# Shaping a minibinder against an archaeal capsular biosynthesis protein

Target sequence: MNKKRIIIDFDGTICGFDFPQCGPPELGVRKALLELSEMGFEIIIHSCRTGTYWKGQENLPNRRDHLWTIMELMLRHDLYYDSIMMDKNMDKPIADFYIDDRGVNYRGNWPDVVNEIRERK

Starting binder sequence: PSLEWYERKVDEVVQKAKEQGVDFASPEIPEERIKERLVRMWKIFRQILNEQEIADTLLYTLKRLAQ

The predicted pose of the binder on its target:
């Protein structure tokens, strides 16, 4: 049985963006995560914090420290999730929905995409 | 390590933290909920940590929550 999946970003999505620190949990996120779980979704956190990008940056926390940072914030604020993705390959994860503060919603109109990005840059 | 081993390790580390005077729980987030959430990390921890590192990480987490 294939459970439907949501891939959700961490910084700027679950909590405010204040990297390498964490901003506070976003307004309403605790209730939203519970509701999505109750709809039957598997909730998977996919963050650059746990990617391979941070190898070789000596003055920043490594991937293990960033995993712990995510876990601590989720636990301290009682935020539900099923797992955290540790990037072990470069493939885009397959999911039914993607939640990301840097996403641009494609609704069949490419000029709208370009205009949104222009206004947000 | 198996899920059964990990669940017992969570219980052991929670007890060890309490013996050390670590006050990690609150009425809003009680000990039982903290243990449930720590158990969820099993699949991730078994991929990247050995048994000693798991024990150390669990204890460290409880100490951080107490701060």
């Amino acid at each position: 049985m294939n459970k439907k999946r949501i891939i959700i970003d961490f910084d700027g999505t679950i909590c405010g963006f204040d990297f390498p620190q964490c901003g506070p949990p976003e307004l309403g996120v605790r209730k939203a995560l519970l509701e999505l779980s109750e709809m039957g979704f598997e909730i998977i956190i996919h963050s650059c914090r746990t990617g391979t990008y941070w190898k070789g940056q000596e003055n920043l926390p490594n991937r293990r420290d960033h995993l712990w940072t995510i876990m601590e914030l989720m636990l301290r604020h009682d935020l539900y999730y099923d797992s955290i993705m540790m990037d072990k390959n470069m493939d885009k994860p397959i999911a039914d929905f993607y939640i990301d503060d840097r996403g641009v919603n494609y609704r069949g109109n490419w000029p709208d995409v370009v205009n949104e990005i222009r206004e947000r840059k | 390590p198996s899920l059964e081993w990990y669940e017992r390790k969570v219980d052991e580390v929670v007890q060890k933290a309490k013996e050390q005077g670590v006050d990690f729980a609150s009425p809003e987030i009680p000990e039982e909920r903290i243990k449930e959430r720590l158990v969820r990390m099993w699949k991730i921890f078994r991929q990247i940590l050995n048994e000693q590192e798991i024990a150390d990480t669990l204890l460290y987490t409880l100490k951080r929550l107490a701060q």

The target was an archaeal capsular biosynthesis protein, or possibly one domain of it, and the binder was a helical protein of 67 residues. The site centred on the target's helical stretch from R64 to H77 and the following loop residues, D78 to M86, with R30 nearby. Every structure and outcome described here came from computational prediction, and none was measured in the laboratory.

Each candidate carried one swap in the binder and was compared with the current lead. The first lead was the starting design, which could not be placed reliably on the target.

## The end of helix 2 and the adjoining loop

The first candidate, Q47D, left the modelled interface about the same. It replaced a neutral amide late in binder helix 2 with a short acid, but neither version settled into a dependable position on the target.

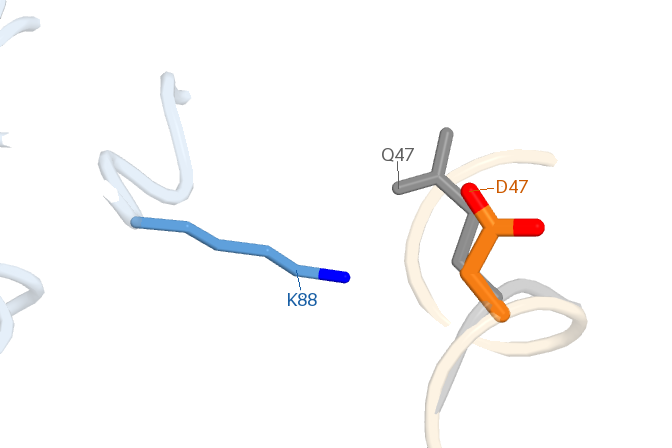
The Q47D swap with target K88, showing the old side chain in gray, the new one in orange and the target in blue. Each close-up shows one of several predicted models, with close polar atoms joined by dashes; only those that persist from model to model count as bonds in the text.

I44V was predicted to be harmless. Removing a methyl group kept this helix 2 position hydrophobic and branched, and the binder's placement remained uncertain.

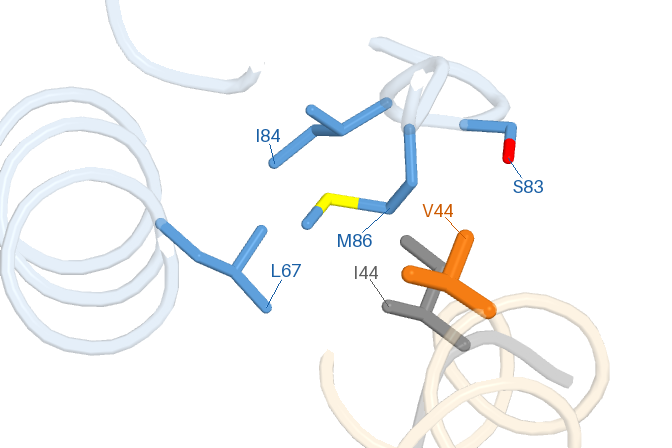
Binder I44V with target L67, S83, I84 and M86.

L49M, in the loop after helix 2, was computed to be neutral. Methionine is more flexible than leucine, but no well-defined complex emerged with either.

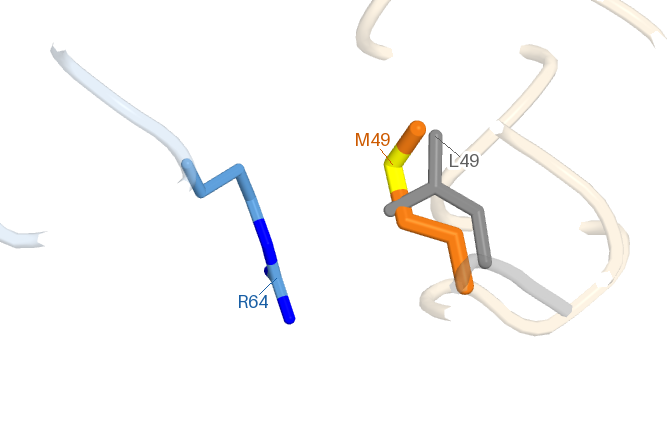
Binder L49M with target R64.

Q47K made no appreciable difference to predicted binding. A positive charge thus did as little here as a negative one, and the binding mode stayed unresolved.

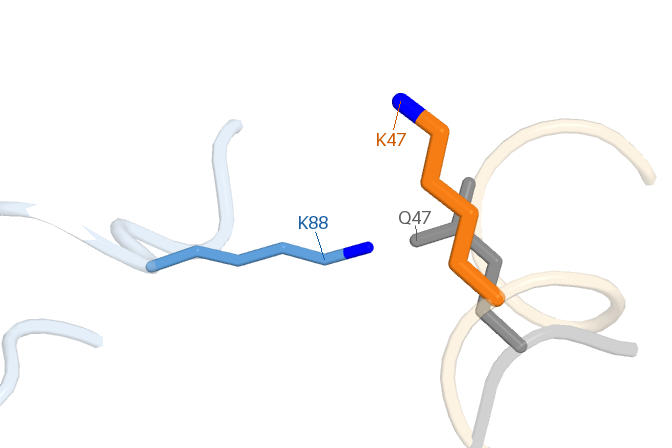
Binder Q47K with target K88.

## Helix 3

With T61E, the modelled interface was essentially unchanged. A longer, charged side chain replaced a small hydroxyl-bearing one in binder helix 3, without producing contacts that could be trusted.

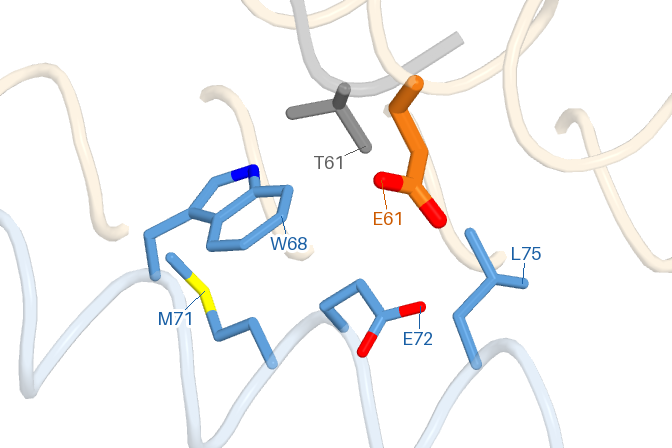
Binder T61E with target W68, M71, E72 and L75.

R64H, a turn further along the binder's helix, was predicted to be harmless. Trading arginine for a shorter, mostly uncharged ring left the docking ambiguous.

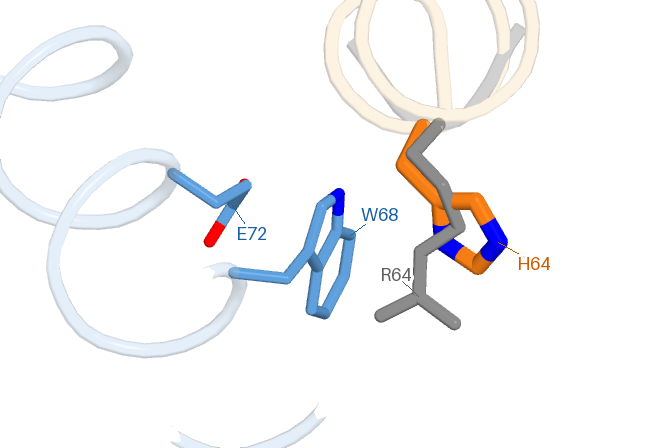
Binder R64H with target W68 and E72.

R64I was computed to be unfavorable. Since histidine had been tolerated, this binder position may prefer a polar side chain to a branched hydrocarbon, but there were no reliable contacts to explain the result. The starting design remained the current lead.

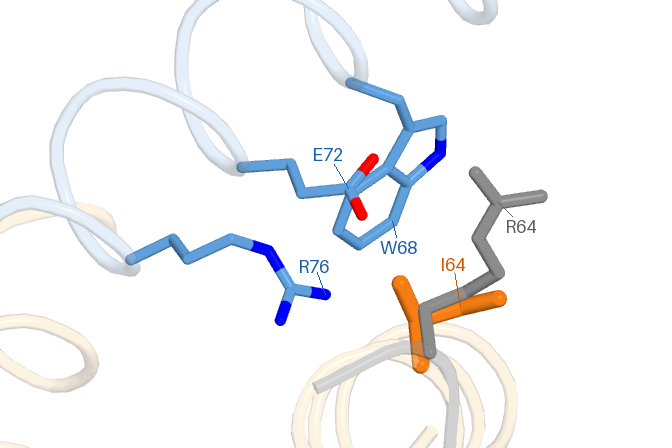
Binder R64I with target W68, E72 and R76.

## Along helix 2

R37N was expected to enhance affinity, and it became the current lead. The binder now took up a defined position, with N37 resting against target L75 and hydrogen bonding to target D78. A compact amide may fit where the target's helix gives way to its loop better than a long arginine does. With no dependable earlier structure to compare, that remained an inference.

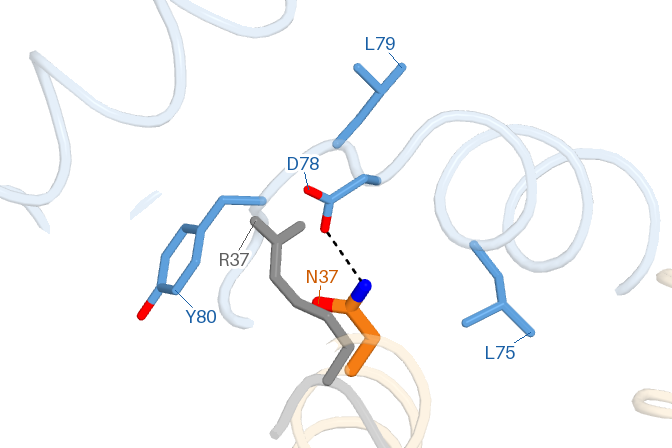
Binder R37N with target L75, D78, L79 and Y80.

The L38K candidate was predicted to bind far more weakly and was dropped. Binder L38 had lain against target L75, and with lysine in its place the complex lost its defined arrangement. Burying a charge against leucine is costly, which suggested that this contact needed a nonpolar partner.

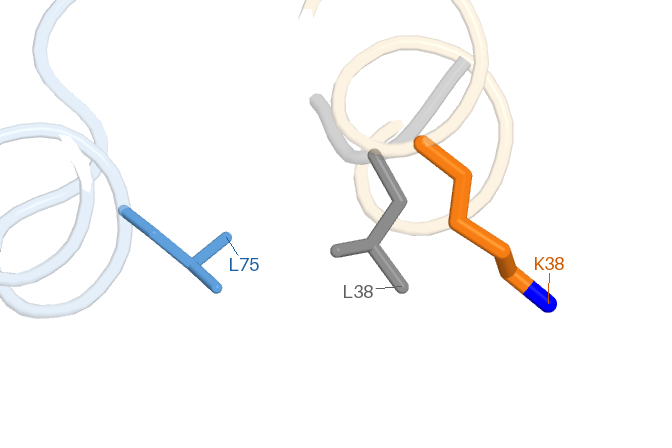
Binder L38K with target L75.

Q47E was computed to be neutral. Even in a docked binder, neither glutamine nor glutamate touched the target consistently. Lying outside the contact surface would account for this position's indifference to every swap tried.

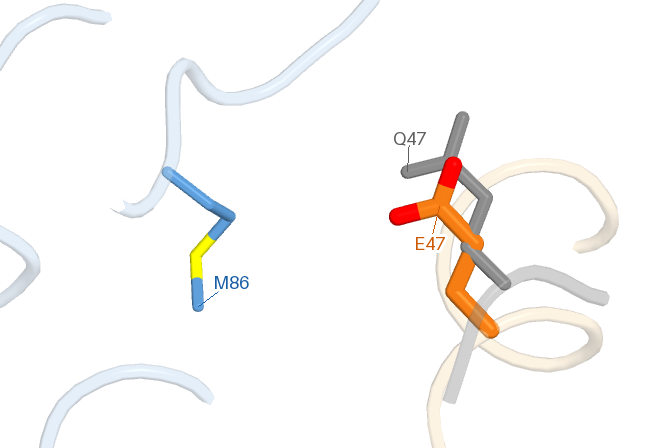
Binder Q47E with target M86.

For M41N, the modelled interface neither improved nor deteriorated overall. Asparagine kept methionine's contact with target M71 and added a hydrogen bond to target Y81. Binder R40, I44 and F45 gained contacts with target D82, S83 and L67, respectively. However, binder I29 left target H77, binder L38 left target L75, and binder N37 lost its bond to target D78. The gains and losses apparently balanced, and the current lead kept M41.

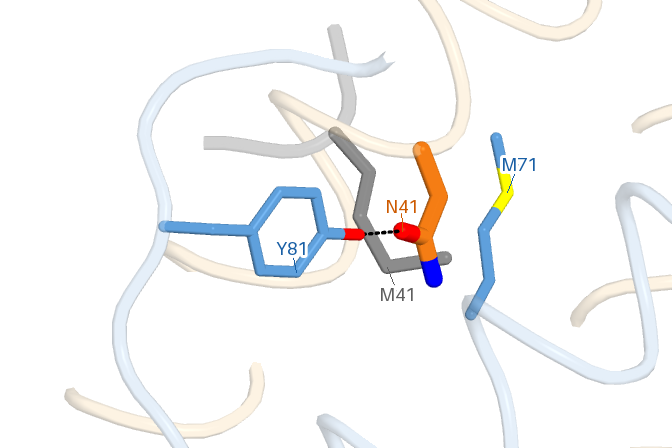
Binder M41N with target M71 and Y81.

I48L was predicted to be harmless. At the end of helix 2, isoleucine had nestled against target Y53 and W54, whereas leucine only grazed target R63 and L67. Binder R33 also lost contact with target D78. That these losses cost so little suggested that the aromatic contact was dispensable.

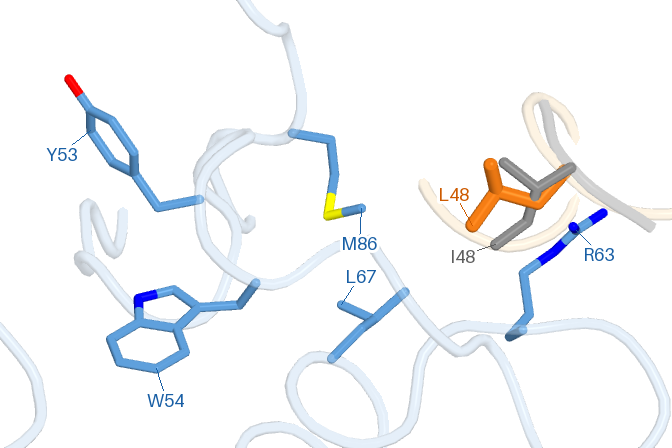
Binder I48L with target Y53, W54, R63, L67 and M86.

K43E left expected affinity about where it was. The lysine had only brushed target D82, while glutamate made no lasting contact, and binder R33 again parted from target D78. Reversing a charge near an aspartate might have been costly, so the lysine was probably too peripheral to matter. The current lead still carried R37N alone.

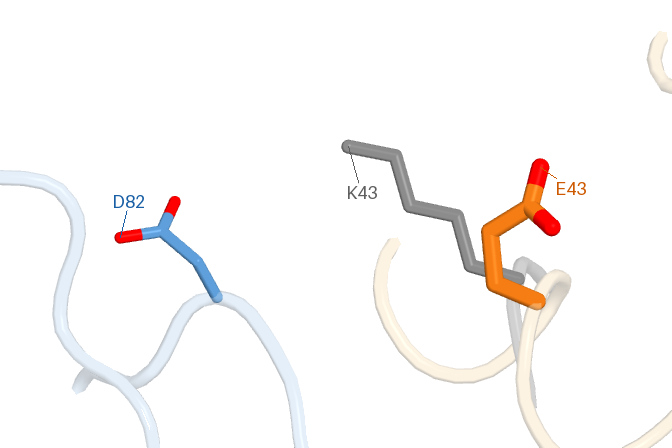
Binder K43E with target D82.

## Helix 3 and the start of helix 2

T61S was computed to be strongly favorable and joined R37N in the current lead. Threonine had made only glancing contact with target W68 and L75, whereas serine hydrogen bonded to W68. Helix 2 adjusted too: binder R40 met target Y81, binder M41 reached target L75, and binder N37 exchanged its bond to target D78 for one to the backbone of target M74. A salt bridge between binder R64 and target E72 was lost.

Serine keeps threonine's hydroxyl but lacks its methyl group, which plausibly let the hydroxyl approach the tryptophan and the helices seat more closely. Polarity alone may not suffice, since the larger glutamate had brought no gain, although it was tried before the binder had a defined position.

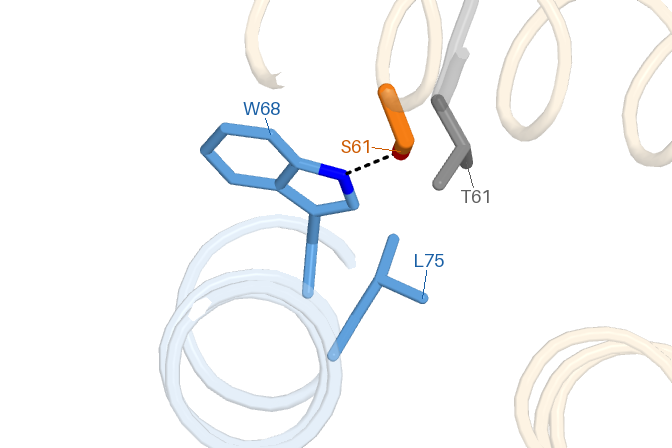
Binder T61S with target W68 and L75.

With I34M, early in helix 2, the modelled interface deteriorated sharply, and the swap was discarded. Methionine pressed against target L75, which isoleucine had only skimmed, and binder I48 gained contact with target L67. Yet binder N37 switched back from the target's M74 backbone to D78, binder R40 left target Y81, and the backbone of binder E28 lost its hydrogen bond to target R30. The longer side chain may have nudged helix 2 out of the seating that accompanied T61S, so that extra local contact came at the expense of the wider fit.

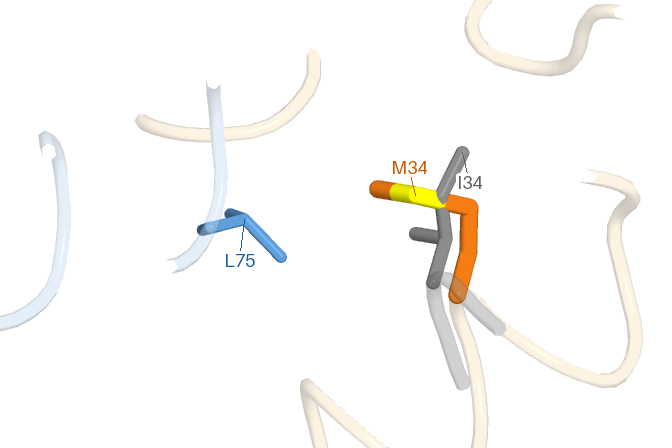
Binder I34M with target L75.

The T57I candidate was predicted to bind more tightly, and the swap was kept. In helix 3, threonine had hydrogen bonded to target R64 and touched target W68. Isoleucine gave up the hydrogen bond and lay against both residues. The tryptophan ring and the hydrocarbon stem of arginine offer nonpolar surface, and covering it was probably worth more than a polar bond that water could replace.

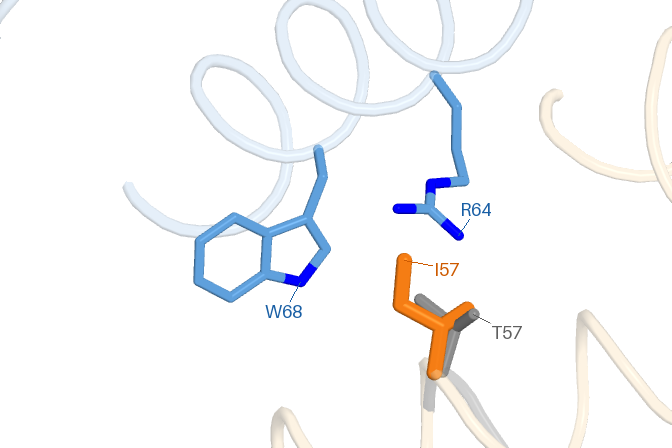
Binder T57I with target R64 and W68.

## The assembled interface

The best design was R37N/T57I/T61S. It was predicted to bind far more tightly than the starting design, and its interface was modelled with confidence.

Final binder sequence: PSLEWYERKVDEVVQKAKEQGVDFASPEIPEERIKENLVRMWKIFRQILNEQEIADILLYSLKRLAQ

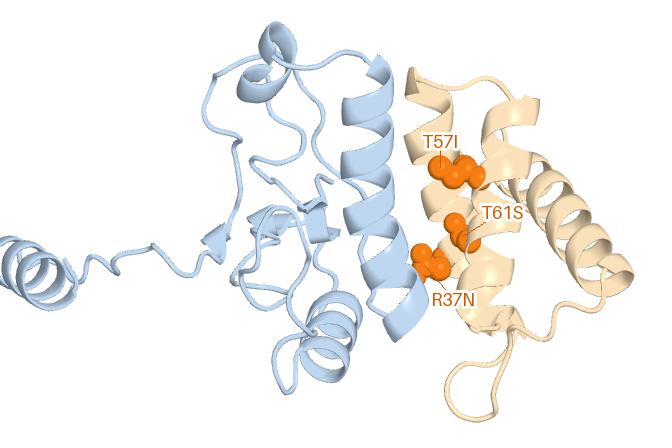
The whole final complex, with the target in pale blue, the binder in pale orange and the side chains that differ from the start as orange spheres.

## What the target wants from a binder

The predictions favored hydrophobic coverage of the target's helical face at L67, W68, M71 and L75. In the final model, binder L38, M41, I44 and F45 supplied it from helix 2, and I57, Y60 and L65 from helix 3. The clearest support was for a nonpolar residue at binder position 38, against target L75, and for isoleucine over threonine at 57, against target R64 and W68. Position 41 was more forgiving and accepted asparagine.

Beside this nonpolar surface, the predictions favored small polar side chains: serine at binder position 61 to bond with target W68, and asparagine at 37 to reach the backbone of target M74. At the rim, binder R33 formed a salt bridge with target D78 and binder R40 bonded to the backbone of target Y81, though neither arginine was varied. Charge at binder positions 43 and 47 mattered little.

The predictions argued against lysine at binder position 38, methionine in place of isoleucine at 34 and, with less structural support, isoleucine at 64. Added contact or an extra hydrogen bond was not enough in itself. The favored side chains were those that suited their local partners while letting both binder helices sit against the target together.